# Editing a nanobody against a thioredoxin-like fold protein

The target was a thioredoxin-like fold domain-containing protein from Bacillota.

Target sequence: MKNVVMLITDWCPHCKRASSWMEELINENPEYSKVEVRVIDEEKEPEAAKKYDYYYVPTYYVGETKVHEGVPTKEIVKNVFEKALE

Starting nanobody, numbered sequentially along the chain: DVQLVESGGGLVQAGGSLRLSCAASGFTFSSNWMYWGRQAPGKGREWVSFISAHGVIFAYASSVKGRFTISRDNAKNTLYLQMNNLKPEDTALYYCAKGDGFGFFSGPHSWGQGTQVTVSS

This is the structural model for those sequences.
Amino acid sequence: MKNVVMLITDWCPHCKRASSWMEELINENPEYSKVEVRVIDEEKEPEAAKKYDYYYVPTYYVGETKVHEGVPTKEIVKNVFEKALE
Amino acid sequence: DVQLVESGGGLVQAGGSLRLSCAASGFTFSSNWMYWGRQAPGKGREWVSFISAHGVIFAYASSVKGRFTISRDNAKNTLYLQMNNLKPEDTALYYCAKGDGFGFFSGPHSWGQGTQVTVSS
């Protein structure tokens, strides 16, 4: 199982929508509750965020691999959980 | 009535550890994102950490990352903050808070009275 990092900004509607989809997906499939998702807000934690290579938020990393950057869908977020569980 | 009761504070030497607890009642704990915040003397409130309802999604302020660990036990309606490698600048009143609804953008809406943590050098 791999750790997930989600990069966000404080005022990011796509990030807010992604967080809602994460909660929905966990409710629909309890296996996703085994995944840990660390949120890094680039405005509150700029030094932590600089360790990652991205332009657009939200960005998801699973382990060291960027699996998504930019506008998400529920299926994209589901794939993040699936990748973490591999 | 939302009730949040923090405990576990105290006086500790620099480099030491403390574990804070927050006993919650009066709401469905398992459906709410929870937060830790702190306020040092003469300073504004500082966000410390949050954790989602299922415990899957979490974040830390950069000042505490790697030293503090947020966790929750939904069966016991309790929020925790494990604080390791404490520094004098961690001296503050620590309070837990309940968010309203989903997501880290909602922020805390209800908070406890706090528990004092004092770190001596």

All structures and binding outcomes here were computed predictions, and none was measured.

## 1. Binder Phe58 and Phe105

With threonine in place of Phe58 and serine in place of Phe105, the nanobody was predicted to bind more weakly. In CDR2, Phe58 had lain against target Glu36, Val37 and Arg38; in CDR3, Phe105 had met target Asp10, Cys15 and Lys16. The variant could not be placed reliably. Lost aromatic surface was a plausible cause, though neither edit was isolated. The starting design remained the parent, the basis for further edits.

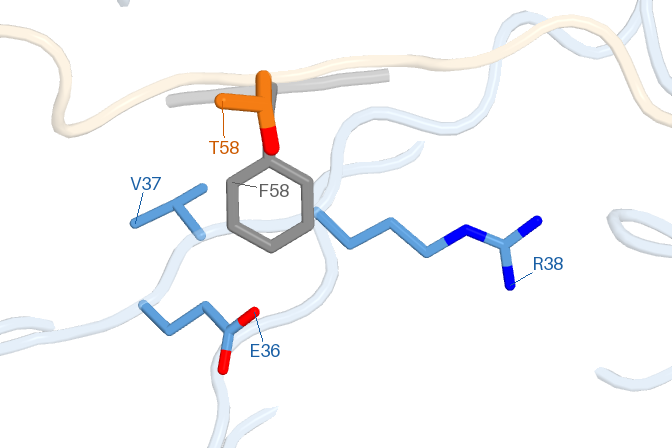
Threonine (orange) in place of Phe58 (gray), with target Glu36, Val37 and Arg38 (blue). Throughout, dashed lines are the polar contacts of just the one model drawn; a bond that most other predictions lack is treated as absent in the text.

## 2. Binder Phe104

Isoleucine in place of Phe104 left predicted affinity about the same and was not kept. This CDR3 side chain still packed against target Ile8 and Val39 but no longer against Ser19, suggesting that the hydrophobic patch did not require a ring.

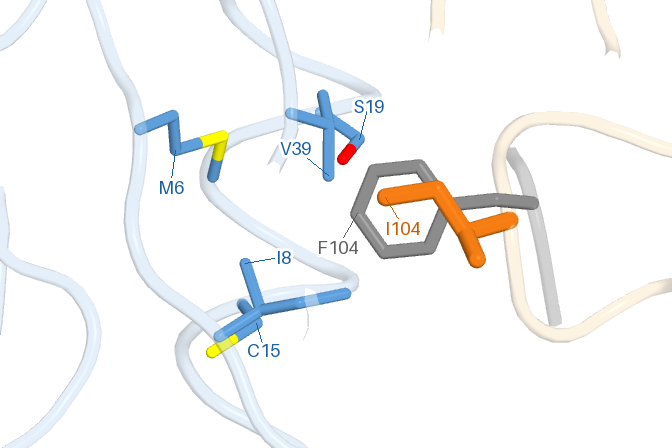
Isoleucine in place of Phe104, with target Ile8, Ser19 and Val39.

## 3. Binder Val56 and Ile57

Isoleucine in place of Val56, with tyrosine in place of Ile57, was expected to reduce affinity. In CDR2, Val56 had touched target Ile26 and Ser33 and paired backbones with Val37, while Ile57 rested on target Met22. No dependable binding mode emerged. Either larger side chain might have crowded the strand pairing.

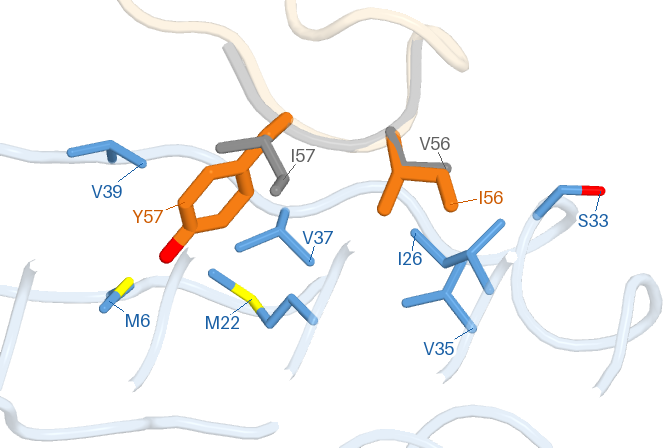
Isoleucine and tyrosine in place of Val56 and Ile57, overlaid on the parent's pose, with target Met22, Ile26 and Val37.

## 4. Binder Phe102

Proline in place of Phe102 was predicted to tighten binding and was carried forward. The phenylalanine had only grazed target Glu23, and proline merely brushed target Ser20. Elsewhere, binder Ile57 gained packing against target Val37, while binder Val56 lost target Ile26. These contacts explained little; proline may have helped by restricting the CDR3 backbone.

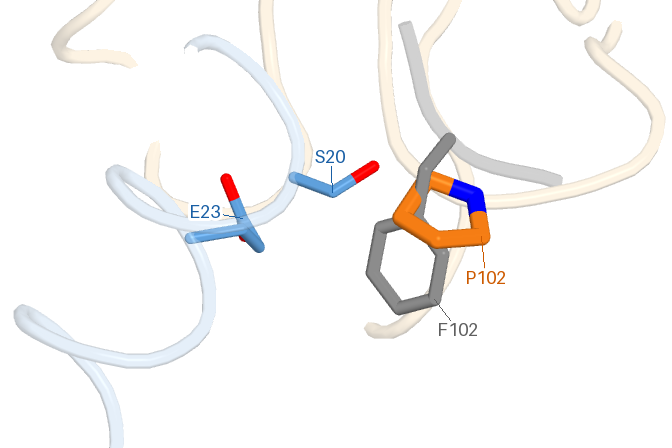
Proline in place of Phe102, with target Ser20 and Glu23.

## 5. Binder Phe105

With histidine in place of Phe105, the design was predicted to bind much more tightly and became the parent. Phenylalanine had packed against target Asp10, Cys12, Cys15 and Lys16. Histidine instead hydrogen-bonded to target Asp10 and Lys44, with its backbone also bonding to Asp10. A ring that can donate and accept hydrogen bonds probably suited these charged neighbours better.

The binder also shifted, which may have contributed: its Trp33, Trp47 and His54 gained packing against target Ser19, Glu45 and Glu23, respectively, while its Phe104 left target Met6 and Ile8.

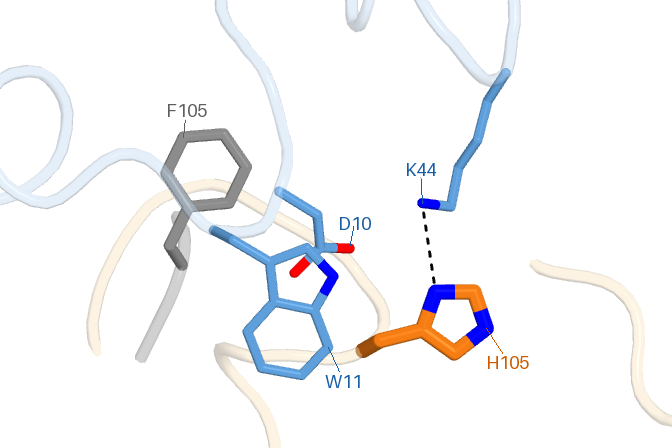
Histidine in place of Phe105, the old binder overlaid on the new pose, with target Asp10, Trp11 and Lys44.

## 6. Binder Trp33 and Gly107

Leucine in place of Trp33, with glutamate in place of Gly107, was expected to reduce affinity sharply. Trp33 in CDR1 had packed against target Ser19 and hydrogen-bonded to Glu23, a bond leucine's side chain cannot make. Gly107 in CDR3 had skimmed target Lys16. Neither replacement held a stable contact and the binder shifted, leaving each edit's share unclear.

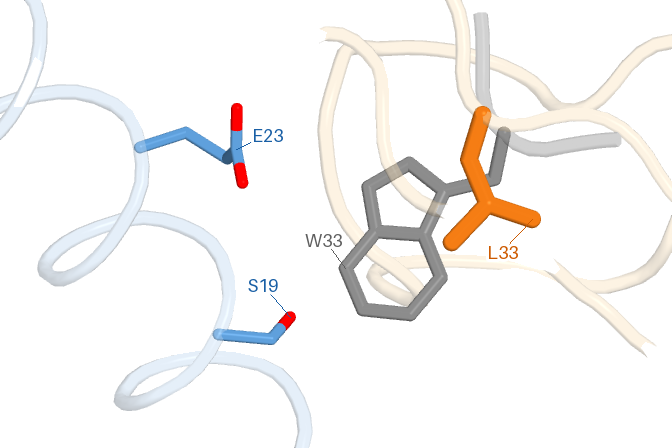
Leucine in place of Trp33, with target Ser19 and Glu23.

## 7. Binder Phe58

Asparagine in place of Phe58 was predicted to weaken binding greatly. Phenylalanine had covered target Glu36, Val37 and Arg38 while its backbone paired with target Val37 and Val39. The variant had no reliable placement. Asparagine offers the same backbone groups, so the ring's packing probably supported that pairing.

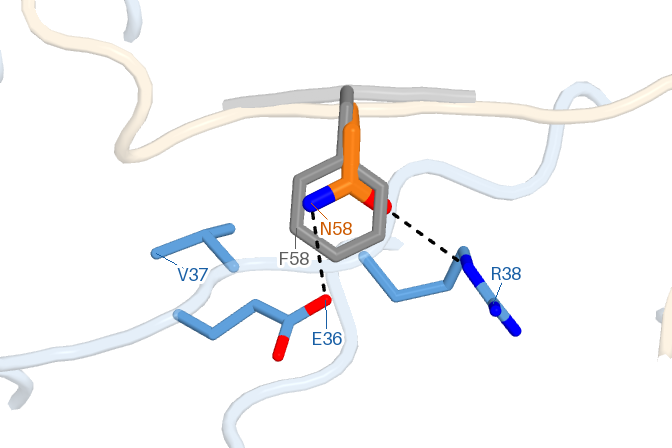
Asparagine in place of Phe58, with target Glu36, Val37 and Arg38.

## 8. Binder Ser106

Much weaker binding was predicted for tyrosine in place of Ser106. This CDR3 serine had nestled against target Asp10 and Trp11, hydrogen-bonding to Lys16 and to both the backbone and side chain of Asp10. Tyrosine only packed against target Lys16, and binder Pro102 and His105 lost their backbone bonds to target Lys16 and Asp10. The ring was probably too large for this polar network.

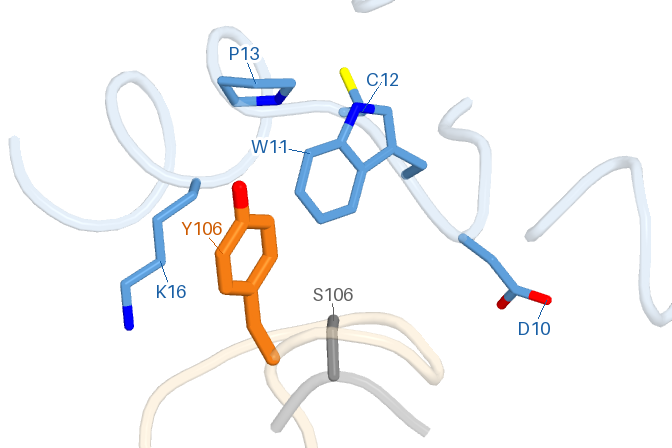
Tyrosine in place of Ser106, with target Asp10, Trp11 and Lys16.

## 9. Binder Gly107

On its own, glutamate in place of Gly107 was expected to reduce affinity substantially. Glycine had scarcely reached target Lys16, and glutamate found no lasting partner despite that nearby positive charge. Binder Phe104 gained packing, but binder Trp47, His54 and Ile57 lost theirs against target Glu45, Glu23 and Val37. The loop may have needed glycine's flexibility, or the acid may have been repelled by target Asp10. This edit could have accounted for step 6 without the leucine.

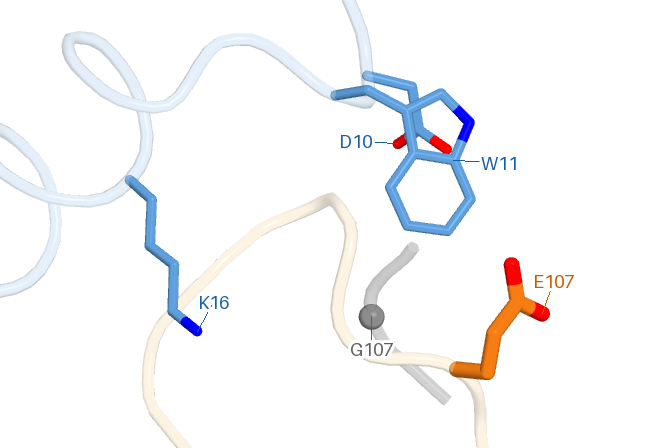
Glutamate in place of Gly107, with target Asp10, Trp11 and Lys16.

## 10. Binder Val56 and Gly107

The variant with tyrosine in place of Val56 and glutamate in place of Gly107 was predicted to bind far more weakly. Valine had fitted against target Ile26 and Ser33, with glycine just touching target Lys16; the new complex was too uncertain to interpret. Since glutamate alone had been costly, this step said little about tyrosine.

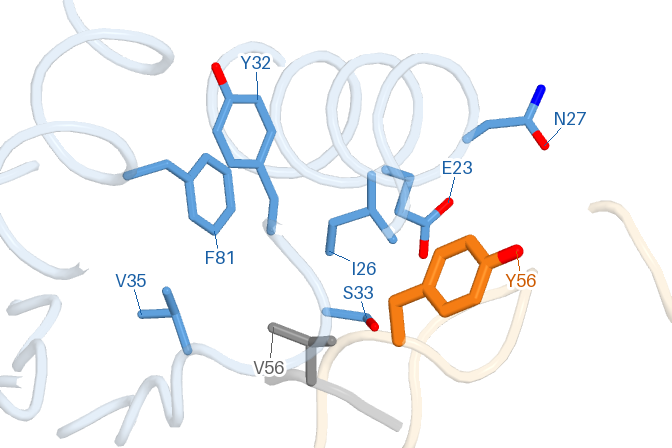
Tyrosine in place of Val56, with target Ile26, Asn27 and Ser33.

## 11. Binder Ile57

Asparagine in place of Ile57 was expected to lower affinity greatly. Isoleucine had packed against target Met22 and Val37, bridging a helix and a strand. The variant found no convincing orientation, plausibly because a polar amide matched these hydrophobic partners poorly.

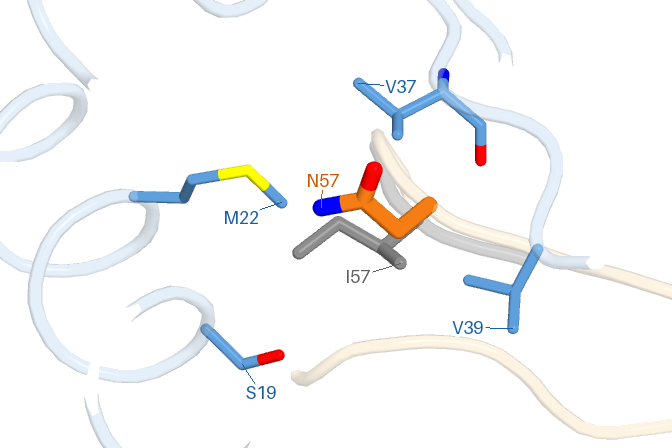
Asparagine in place of Ile57, overlaid on the parent's pose, with target Met22 and Val37.

## 12. Binder Ile57

Phenylalanine in place of Ile57 was predicted to make binding much weaker. The fit against target Met22 and Val37 gave way to an uncertain pose. Together with asparagine and the paired tyrosine edit in step 3, this suggested that the site needed isoleucine's compact shape as well as its hydrophobicity.

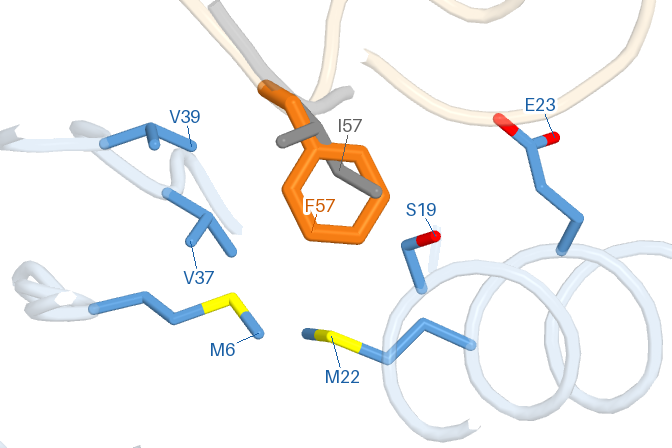
Phenylalanine in place of Ile57, with target Met22, Val37 and Val39.

## 13. Binder Phe58 and Phe104

Glutamate in place of Phe58, with asparagine in place of Phe104, was expected to reduce affinity steeply. Phe58 had lain along target Glu36 to Val39, and the Phe104 backbone had bonded to target Asp10. The new contacts could not be assigned reliably. Losing the ring at 58 fitted the earlier steps, though asparagine might also have contributed.

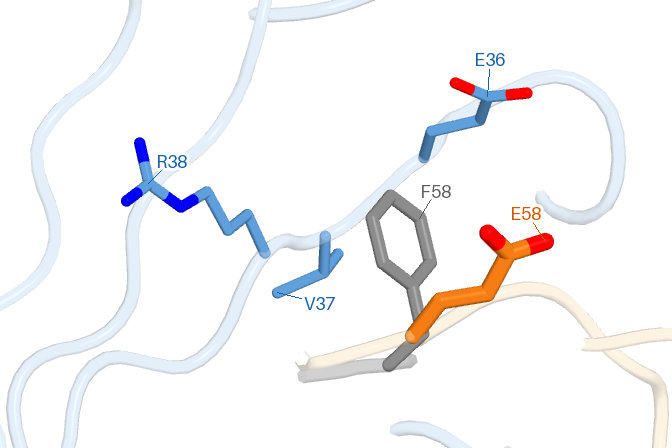
Glutamate in place of Phe58, overlaid on the parent's pose, with target Glu36, Val37 and Arg38.

## 14. Binder Ser52

With arginine in place of Ser52, the nanobody was predicted to bind far more weakly. This CDR2 serine had lightly touched target Glu23. Although arginine could in principle form a salt bridge there, no trustworthy pose emerged, perhaps because the long side chain lacked room.

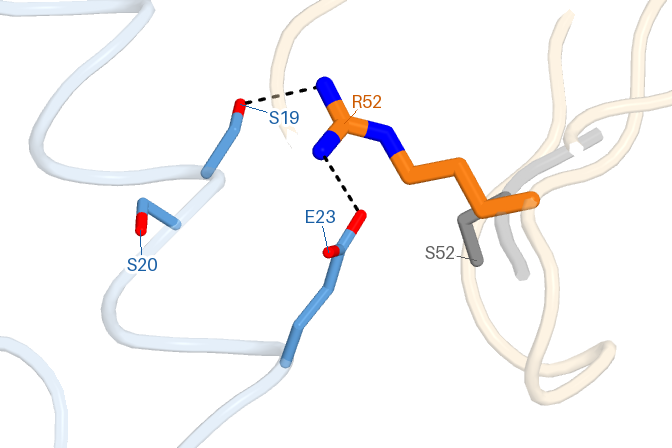
Arginine in place of Ser52, with target Ser19, Ser20 and Glu23.

## 15. Binder Phe50

Valine in place of Phe50 was expected to cause a large loss of affinity. The CDR2 ring had reached target Val39, whereas valine made no persistent contact. Binder Pro102 picked up target Val39, but it and binder Ser106 lost hydrogen bonds to target Lys16, and binder Phe58 stopped packing against target Val37. The ring's bulk apparently helped seat both loops.

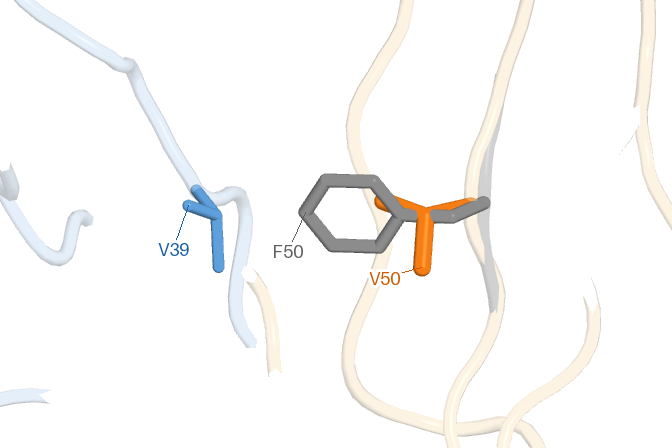
Valine in place of Phe50, with target Val39.

## 16. Binder Asn32 and Ser52

Tyrosine in place of Asn32, with glycine in place of Ser52, was expected to enhance affinity, and both edits entered the parent. Position 32 in CDR1 had no stable target contact before or after, and position 52 still only grazed target Glu23. Binder Trp33 gained packing against that glutamate. Removing the serine side chain may have made room, consistent with step 14, but neither edit could be credited alone.

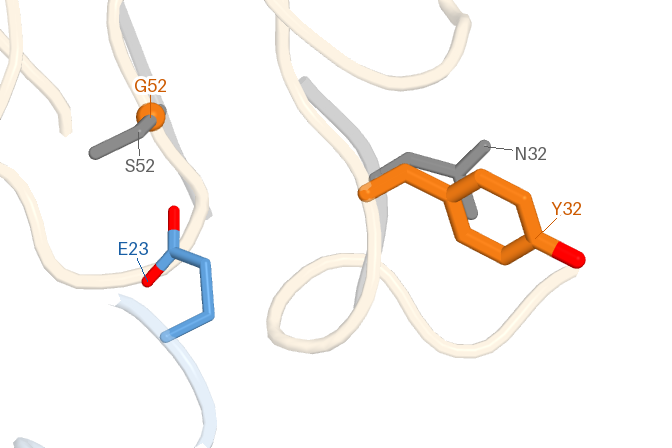
Glycine in place of Ser52 and tyrosine in place of Asn32, with target Glu23.

## 17. Binder Pro102 and His105

Valine in place of Pro102, with tyrosine in place of His105, left predicted binding essentially unchanged, so the parent stayed. Proline had packed against target Ile8 and Ser19 and bonded through its backbone to Lys16; valine met target Glu23 instead. Histidine, by now touching target Trp11 and backbone-bonded to Asp10, gave way to a tyrosine that bonded to the backbones of target Thr9 and Cys12 and packed against Asp10, Trp11, Cys12 and Lys16. Gains at 105 may have offset losses at 102.

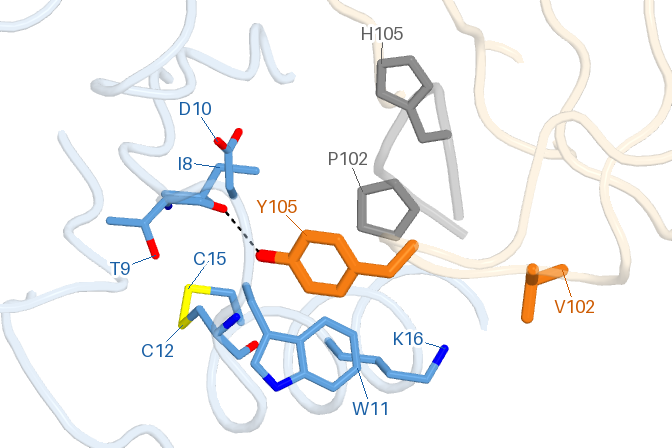
Tyrosine and valine in place of His105 and Pro102, the old binder overlaid on the new pose, with target Thr9, Cys12 and Lys16.

## 18. Binder Pro102

Aspartate in place of Pro102 was predicted to weaken binding severely. It traded proline's contacts with target Ile8, Lys16 and Ser19 for a hydrogen bond to target Ser20, while binder Phe104 lost its backbone bond to target Asp10. The new bond apparently could not compensate for a rearranged loop.

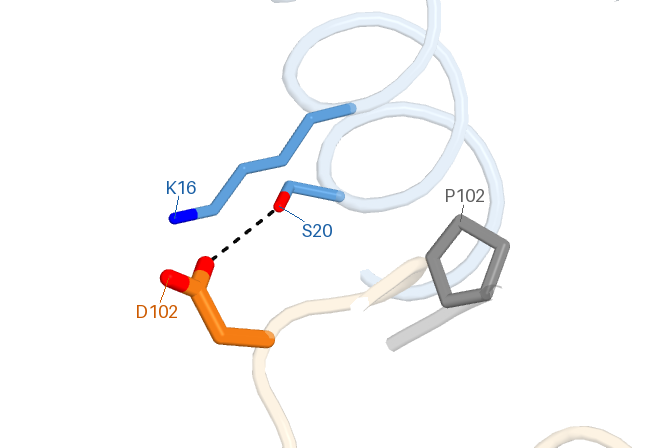
Aspartate in place of Pro102, the old binder overlaid on the new pose, with target Lys16 and Ser20.

## 19. Binder Pro102

Isoleucine in place of Pro102 was expected to reduce affinity greatly. It packed against target Ser20 and Glu23 instead of proline's partners. As with valine and aspartate, binder Trp47 and Ile57 lost packing against target Glu45 and Val37, suggesting that proline's backbone constraint mattered more than hydrophobicity.

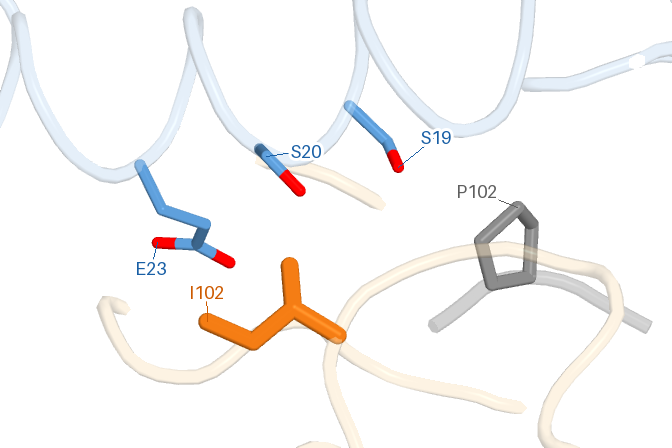
Isoleucine in place of Pro102, the old binder overlaid on the new pose, with target Ser19, Ser20 and Glu23.

## The final design and what the predictions favored

The best design came from step 16 and was predicted to bind much more tightly than the start. It carried Tyr32, Gly52, Pro102 and His105.

Final sequence: DVQLVESGGGLVQAGGSLRLSCAASGFTFSSYWMYWGRQAPGKGREWVSFIGAHGVIFAYASSVKGRFTISRDNAKNTLYLQMNNLKPEDTALYYCAKGDGPGFHSGPHSWGQGTQVTVSS

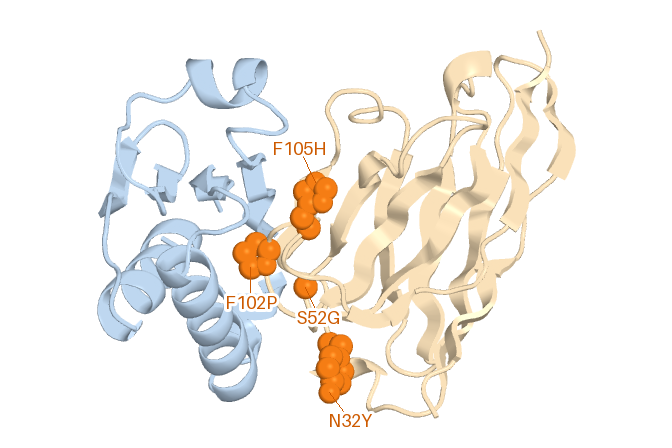
The final complex, with the target pale blue, the binder pale orange and side chains differing from the start as orange spheres.

The predictions favored a CDR2 backbone paired with target Val37 and Val39, supported by aromatic rings at binder positions 50 and 58 and compact hydrophobic side chains at 56 and 57. Alongside, binder Trp33 and His54 offered hydrogen-bonding rings to target Glu23, though neither was tested alone.

In CDR3, they favored proline at 102, a hydrogen-bonding ring at 105, a small hydroxyl side chain at 106 facing target Asp10 and Lys16, and glycine at 107. Position 104 tolerated isoleucine in the starting design.

They argued against bulk at binder positions 52 and 106, a smaller side chain at 50, polar replacements at 57 or 58, an aromatic ring at 57, and acidic residues at 102 or 107.